A tryptophan, bulky and aromatic, sits beside the chain's only cysteine on a helix of this target, a bacterial AraC effector-binding domain-containing protein. Around it, helices, strands and loops form the site for a 94-residue minibinder.

Target sequence: MTKGFKIIGISVRTSNRDNQAAQDLGNLWNQFYSENIFDKIPNKASNKILSIYTDYKSDYTDEYTTIIGVPVTSLENIPKGLIGREFEPDNFQKFTAKGEMPKAVVEVWCNIWDKDKDLNRKYSYDFEVYDEKSQNGSDSEVEIYIATNNHS

Starting binder: MFFYGFFLKSKDEFLKMVRDAAEENKDDPEVQKLAKLSEEFIDKYFDGASKEELEKLYKKIQKQYNKVEKEHGSTSKFGILLLFIVAGLLAAGQ

Modelled complex:
Amino acid sequence: MTKGFKIIGISVRTSNRDNQAAQDLGNLWNQFYSENIFDKIPNKASNKILSIYTDYKSDYTDEYTTIIGVPVTSLENIPKGLIGREFEPDNFQKFTAKGEMPKAVVEVWCNIWDKDKDLNRKYSYDFEVYDEKSQNGSDSEVEIYIATNNHS
Amino acid sequence: MFFYGFFLKSKDEFLKMVRDAAEENKDDPEVQKLAKLSEEFIDKYFDGASKEELEKLYKKIQKQYNKVEKEHGSTSKFGILLLFIVAGLLAAGQ
């Protein structure tokens, strides 16, 4: 079980239908980079950047919210234009994407979607963790956490 | 800072990803077409093409991706990768 956390970042509502998510996620990541959102986030609990998928209308085939942000110790003093969220503890299955990015992350997600029913996904929230390991060329590693109804 | 790393990649790094996908799919004409369009997008992006020109080409890429997906009867890992690359570059051109 992963402990709950607080996050400050930016978000977008999207879906995987009609290839909408590729464009919306690209825009969100570009905003995060080009507006120096990382540097604007106060009260950081770590230097990790999380990409969080939540507020699922149903499953991965329908609408959801994506958040790009940094874990924080407090949701006080959220900068204008940013959002704050608190996520409850949950049970996760961890996957590790290894290799050149974004290919390695895409491959893991495609495998998750292929096994969607078999994974017993909860659809509470899922997330990817970006830190120093994620920026190591062909040796990069990104951890992906999928919420499940499985008891650990 | 620590981010996805996508926007730090060079033109050649993006082209290599597309060419590797094409090489893995030599016998698939529709994937070959998708790869060619993706290479054209990357070339035009780094040559400073207008937003309007890139959006027009992106729509062609979406259409070609849909043909690849229909052909395979499921989500294409290579198609999604190429779509993410060009969508990310389109976003950076905003």

Every structure and binding verdict here was computed, not measured. Each mutant was compared with the parent sequence, meaning the best binder up to that point, and all changes were to the binder.

## Mutant 1: K9→M, Y58→H, F84→I, A91→S

Binder loop residue K9 formed a salt bridge with target E100 and a hydrogen bond to the M101 backbone. On the binder's helices, Y58 touched target Q23, F84 touched A22, and A91 touched G26 and N27. Carrying these four changes, the binder was predicted to bind less well than its parent. Methionine lost both polar links and isoleucine only grazed A22, which may have outweighed serine's new hydrogen bond to N27.

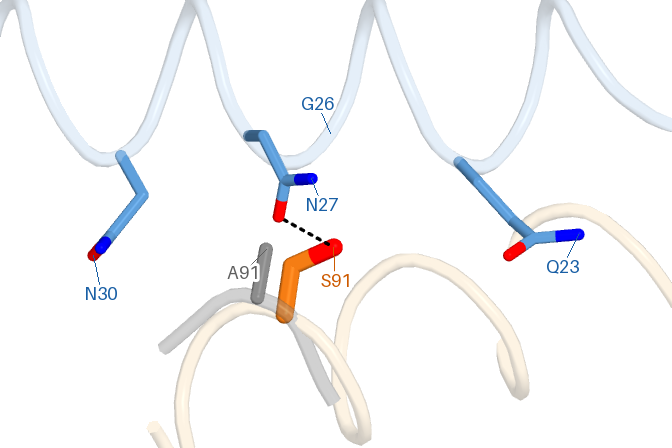
A91→S near target G26 and N27, with the old side chain gray, the new one orange and target residues blue. Throughout, dashed lines are the polar contacts of just the one model drawn; the text goes by what most predictions agree on, which may be fewer bonds.

## Mutant 2: F3→M, A92→P

F3, in the binder's opening loop, lay against target W29 and Y33, with a backbone hydrogen bond to Q135. Binder A92, in helix 5, brushed target N30. Once both changes were in, predicted affinity was far lower. Methionine kept only W29. Proline reached target N27 and N30 but tends to disrupt helices, so either change could have been responsible.

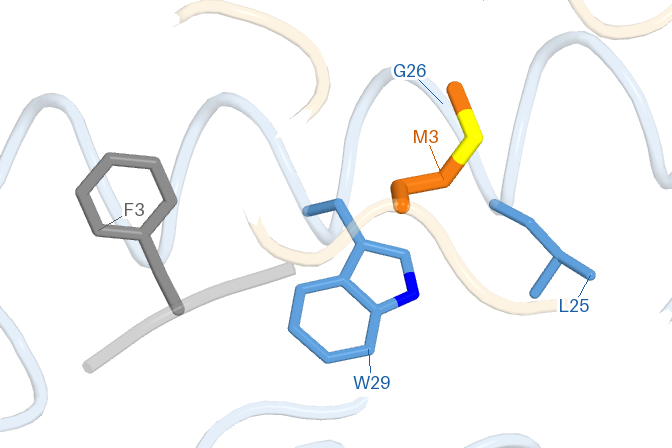
F3→M near target L25, G26 and W29, with the old binder overlaid on the new pose.

## Mutant 3: M1→F, F3→P

The binder's M1 rested on target F38, and its F3 on target W29 and Y33. The predicted outcome was a gain of affinity, and this mutant became the parent sequence.

The opening loop rearranged. F1 settled among target L25, V105, V106 and W109, with a backbone hydrogen bond to Y130. Binder P3 met target M101 and Y130, while binder F2 picked up L25, G26 and W29. Plausibly the new ring filled a hydrophobic pocket while proline stiffened the loop, though their effects were not separated.

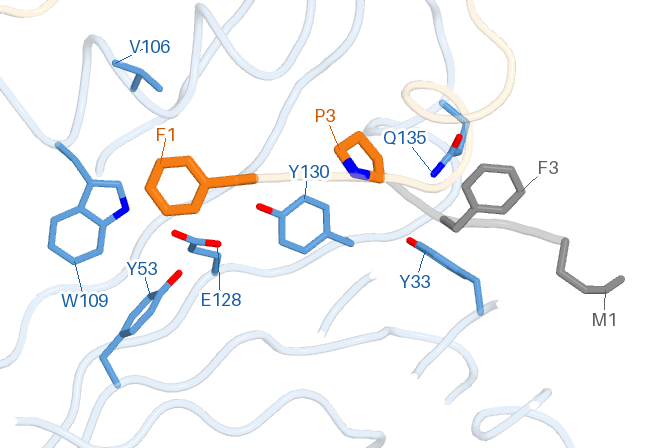
M1→F and F3→P near target V106, W109 and Y130, with the old binder overlaid on the new pose.

## Mutant 4: F1→Y, P3→K, T75→F, F84→Y

Binder F1 occupied that pocket, with P3 against target M101 and Y130. The binder's loop residue T75 grazed target C110, and its F84 touched A22. With these changes, modelled binding was impaired. Positions 1 and 3 kept only glancing contacts, and extra packing by F75 and Y84 apparently could not compensate. Tyrosine's hydroxyl and lysine's charge may have suited those greasy surfaces poorly.

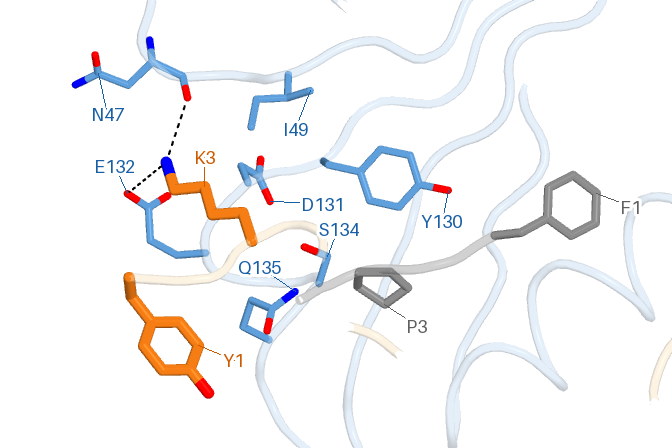
F1→Y and P3→K near target Y130 and Q135, with the old binder overlaid on the new pose.

## Mutant 5: Y4→L, K9→R, F84→Y, A91→L

Binder Y4, in helix 1, leaned on target Y33, and K9 paired with target E100. In helix 5, F84 touched target A22, and A91 met G26, N27 and N30. With all four replaced, expected affinity fell sharply. The binder could not be placed reliably, so no contacts explain the loss. One guess is that leucine was too large for alanine's close fit.

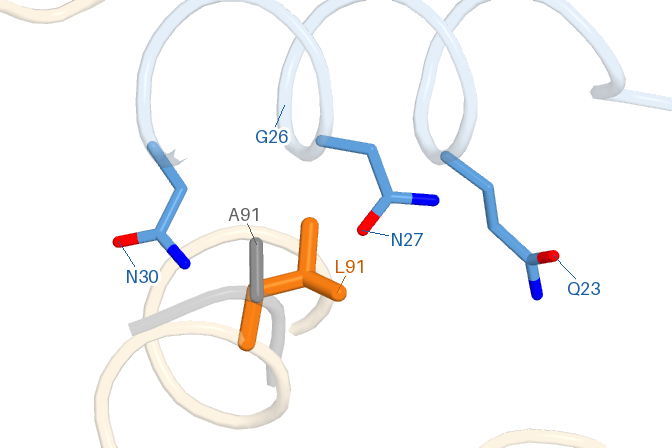
A91→L with target G26, N27 and N30.

## Mutant 6: G79→A, L81→T

In binder helix 5, G79 had no lasting target contact, while L81 touched target P102 and K103. The prediction was a gain of affinity, and both changes were carried forward. Threonine kept only K103, but binder F1 added target P102 and E128, and P3 added S134. Alanine may have steadied the helix, or the smaller threonine may have left room for the opening loop.

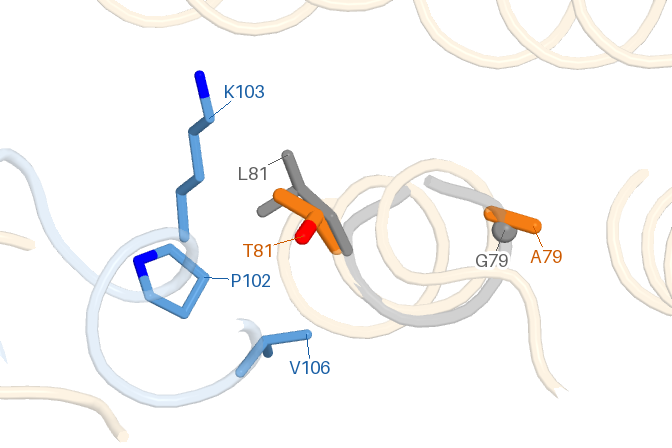
L81→T and G79→A with target P102, K103 and V106.

## Mutant 7: Y4→K, M17→L

Binder Y4 held target Y33 through packing and a backbone hydrogen bond, and M17, in helix 2, touched target E100. Carrying both changes, the binder was about unchanged in predicted binding, so the parent stayed. Both replacements preserved those contacts, suggesting that position 4 did not need a ring.

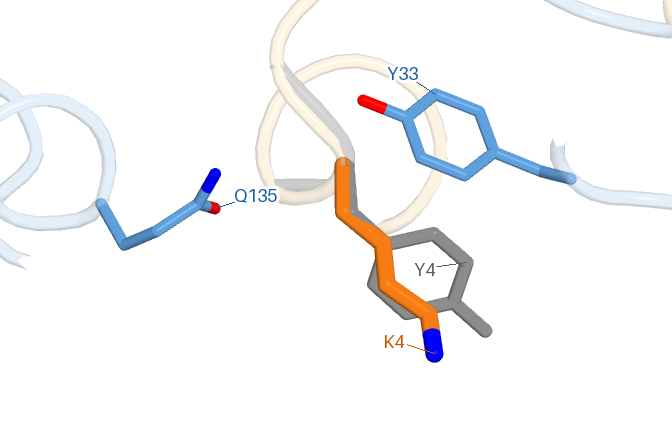
Y4→K beside target Y33 and Q135.

## Mutant 8: F1→L, Y4→K, Y58→F, T81→L

Binder F1 filled the pocket, Y4 met target Y33, Y58 skimmed target N19, A22 and Q23, and T81 touched target K103. Once these were changed, computed affinity was lower. L1 kept the backbone bond to target Y130 but packed against V105 alone. Leucine probably underfilled the pocket, although the other changes could have contributed.

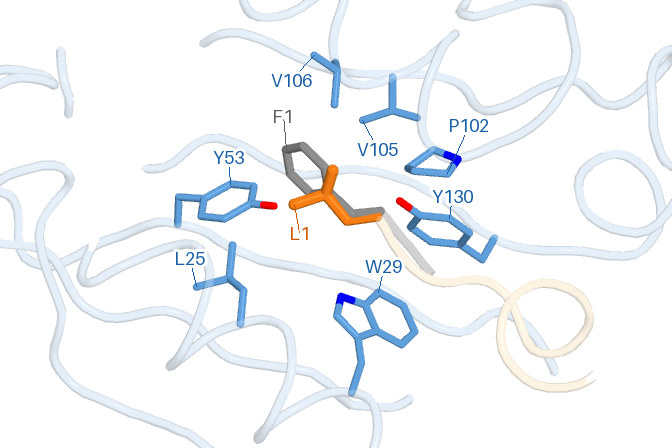
F1→L among target L25, V105, V106 and Y130.

## Mutant 9: P3→I, F7→Y

Binder P3 sat against target M101, Y130 and S134, and F7, in helix 1, against target Y33. The predicted result was a large loss of affinity. Isoleucine merely brushed target W29, and binder F1 shifted from L25, P102 and E128 toward W113. The new tyrosine retained Y33 and added N30, making the loss of proline's rigidity the likelier cause.

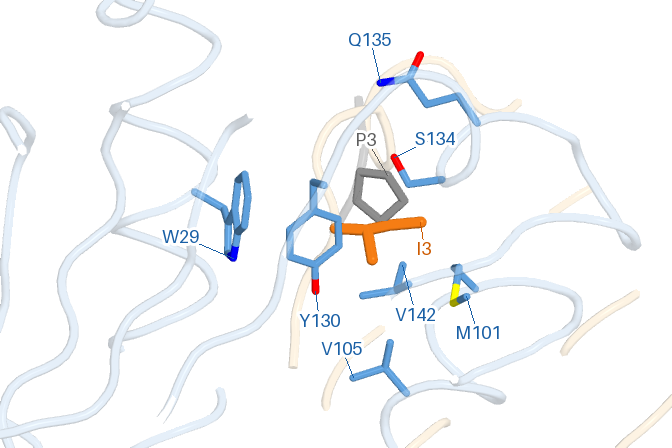
P3→I near target W29, M101, Y130 and S134.

## Mutant 10: T75→S, A91→S

Binder T75 lightly touched target C110 and W113, while A91 nestled against target G26, N27 and N30. With two serines, the binder was expected to bind much like the parent, which was retained. S75 made no steady contact, and S91 hydrogen-bonded to the target's G26 backbone. Serine seemed small enough for this spot.

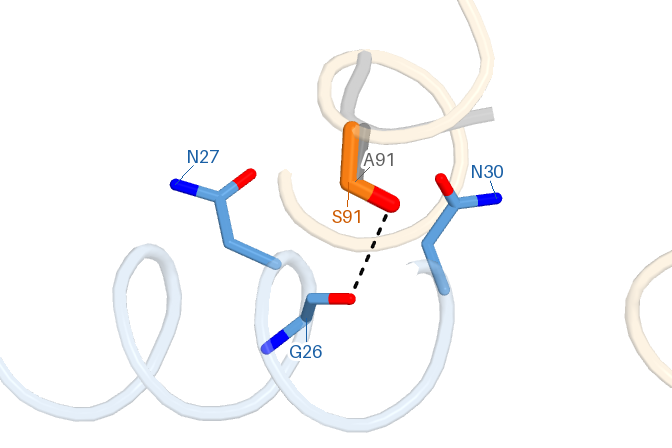
A91→S beside target G26, N27 and N30.

## Mutant 11: F1→M, Y4→L, G5→H, Q62→S

Binder F1 sat in the pocket, Y4 touched target Y33, and G5 made a backbone bond to target Q135. Q62, in helix 4, grazed target D18, N19 and Q23. After these changes, predicted affinity dropped. Methionine packed only against target W109, and binder P3 lost M101 and S134. New hydrogen bonds from H5 and S62 apparently did not offset the lost packing.

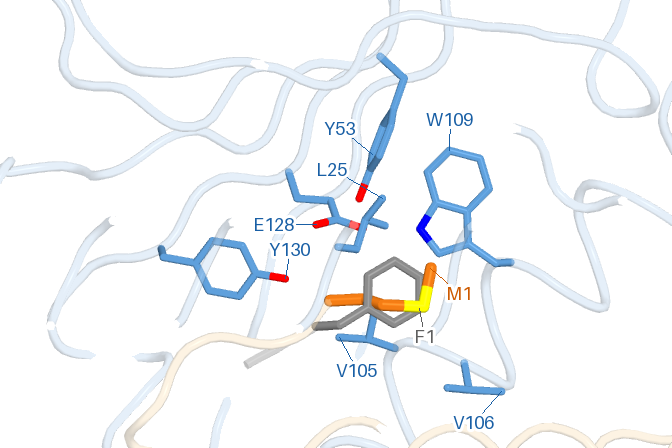
F1→M among target W109, E128 and Y130.

## Mutant 12: F2→T, Q62→S, K77→R, L83→I

Binder F2 covered target G26 and W29 and made a backbone bond to Y33, while Q62 lay near target N19. In helix 5, K77 touched target C110, and L83 touched N19 and A22. The computed outcome was a loss of affinity. Arginine gained a salt bridge to target D114, but threonine scarcely reached W29 and its loop neighbors shed contacts. Removing the second phenylalanine may have unsettled the loop.

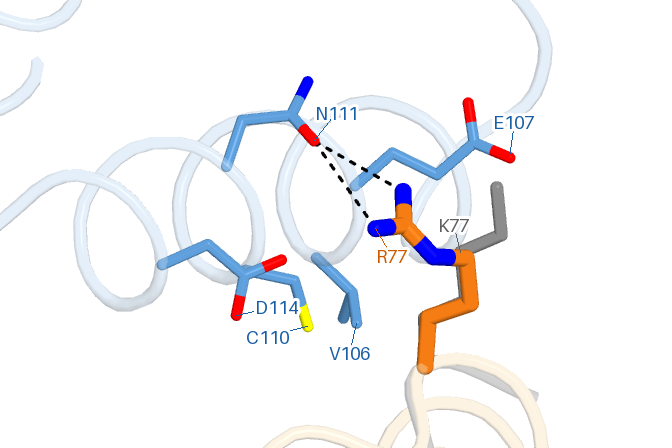
K77→R near target C110, N111 and D114.

## Mutant 13: E24→Y, Y58→I, K77→I, A87→E

E24, in binder helix 2, formed a salt bridge with target K103. Binder Y58 made only faint contacts, while K77 and A87 touched target C110 and A22, respectively. Carrying this set, the binder was severely impaired in modelled binding. I77 spread across target K103, E107 and C110, but the salt bridge vanished. Pressing a charged glutamate against A22 may also have been costly.

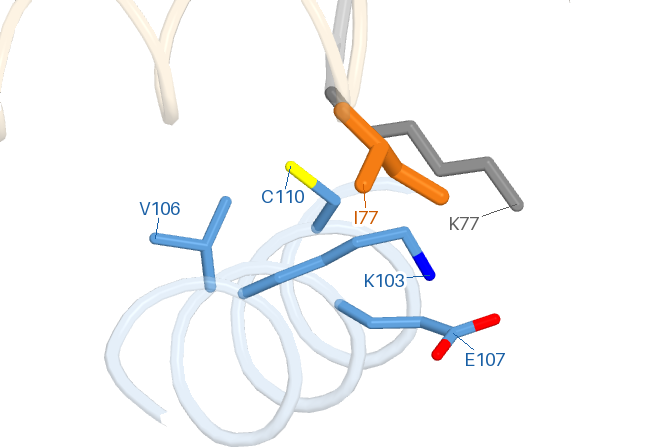
K77→I near target K103, E107 and C110.

## Mutant 14: Y4→K, E52→K, S76→D, F84→M

Binder Y4 touched target Y33, and F84 touched target A22 and P102. Neither E52, in helix 4, nor loop residue S76 had a steady target partner. Once all four changes were in, predicted affinity was higher, giving a new parent sequence.

K4 and M84 kept their predecessors' contacts, while binder T75 gained packing against target W113 and a hydrogen bond to D114. Aspartate often stabilizes the start of a helix, so D76 may have positioned its neighbor, but no single change can take the credit.

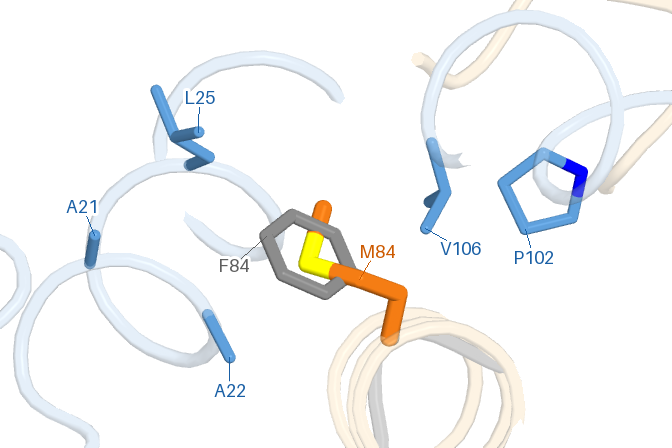
F84→M among target A22, L25 and P102.

## Mutant 15: F1→M, M17→Q, I80→L, T81→L

Binder F1 held the pocket, while M17, I80 and T81 touched target E100, V106 and K103, respectively. The prediction was weaker binding. Methionine at position 1 reached target P102 and V105 but missed L25, V106 and W109, and Q17 made only light contacts. Again, a flexible chain seemed a poor substitute for the ring.

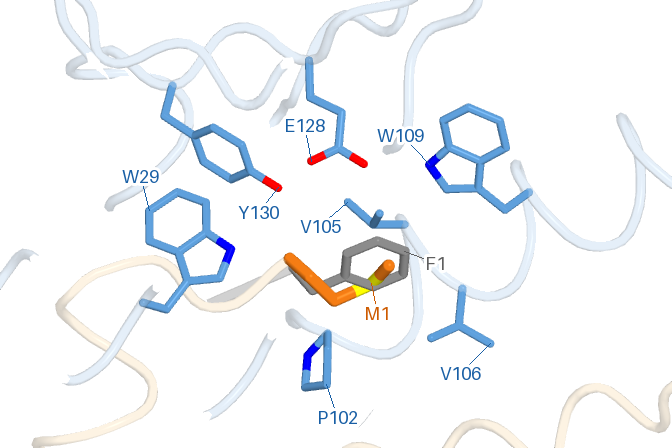
F1→M among target P102, V105, V106 and W109.

## Mutant 16: E40→K, Q62→N

E40, in binder helix 3, had no stable target contact, and Q62 skimmed target D18, N19 and Q23. With this pair, predicted binding was essentially unchanged, and the parent stayed. Asparagine packed against target N19 and hydrogen-bonded to it, perhaps merely replacing a bond to water.

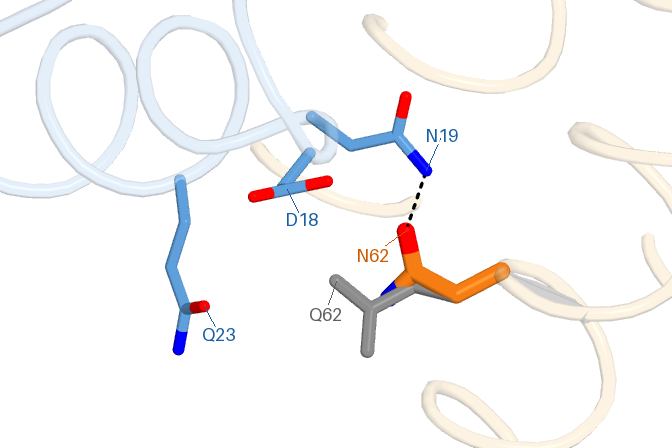
Q62→N near target D18, N19 and Q23.

## Mutant 17: G5→S, I80→L

In this parent, G5 of helix 1 had no persistent partner, and I80 of helix 5 touched target V106. Once both were changed, expected affinity stayed level, and neither change was kept. Serine bonded to target Q135 and leucine reached W113, but binder T75 lost its bond to target D114, possibly cancelling the gains.

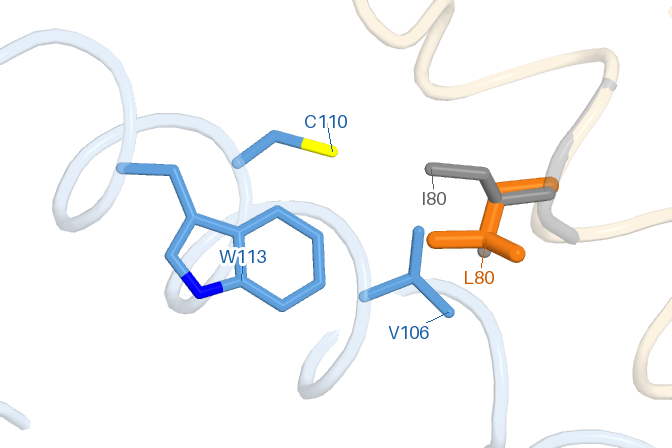
I80→L beside target V106, C110 and W113.

## Mutant 18: I80→F, L90→F

Along binder helix 5, I80 rested on target V106 and L90 grazed target Q23. The predicted outcome was no appreciable change in affinity, so the parent stood. F80 added target W113, F90 stayed peripheral, and the bond to target D114 again disappeared, suggesting another even trade.

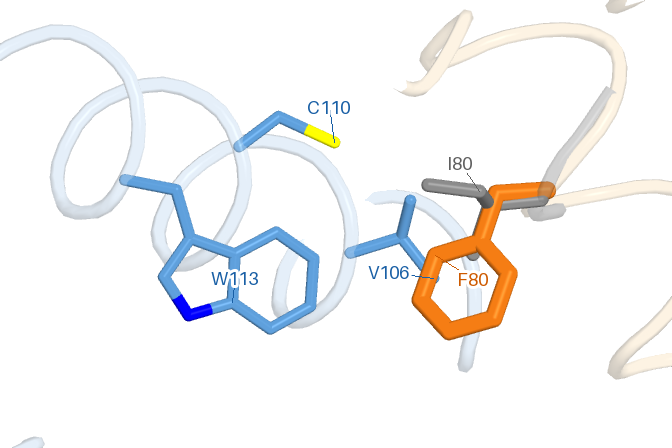
I80→F beside target V106, C110 and W113.

## What this target wants

The best design was mutant 14, predicted to bind far better than the start and modelled with a confident interface. It carried M1→F, F3→P, Y4→K, E52→K, S76→D, G79→A, L81→T and F84→M.

Final binder: FFPKGFFLKSKDEFLKMVRDAAEENKDDPEVQKLAKLSEEFIDKYFDGASKKELEKLYKKIQKQYNKVEKEHGSTDKFAITLLMIVAGLLAAGQ

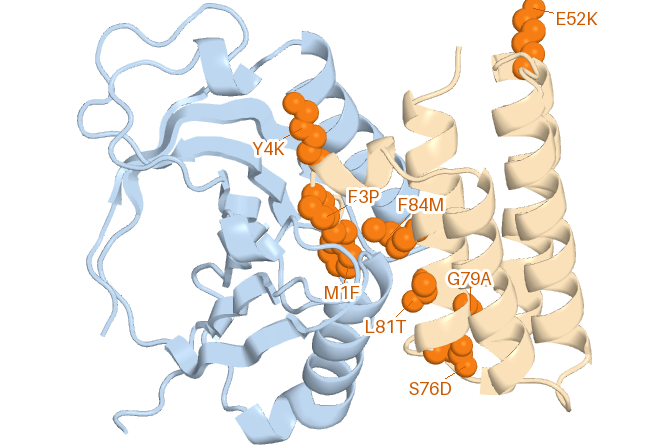
The final complex, with the target pale blue, the binder pale orange and side chains that differ from the start as orange spheres.

Above all, the predictions favored a binder beginning with two phenylalanines and a proline. F1 filled the target pocket lined by L25, P102, V105, V106 and W109, F2 covered target G26 and W29, and P3 lay against target M101 and Y130. Once that motif was established, every mutant that altered it lost predicted affinity, though each also carried other changes.

Binder helix 5 supplied the other main surface. There the predictions favored hydrophobic side chains at 80, 83 and 84, small ones at 87 and 91, and alanine at 79 together with threonine at 81. Binder K9, E24 and K77 offered opposite charges to target E100, K103 and E107, while positions 4 and 80 tolerated some variety.

The predictions argued against polar or slimmer replacements for the two phenylalanines and, more tentatively, against bulk at 87 or 91, proline within helix 5, and breaking the salt bridges. Extra contacts at the rim never made up for a disturbed opening loop.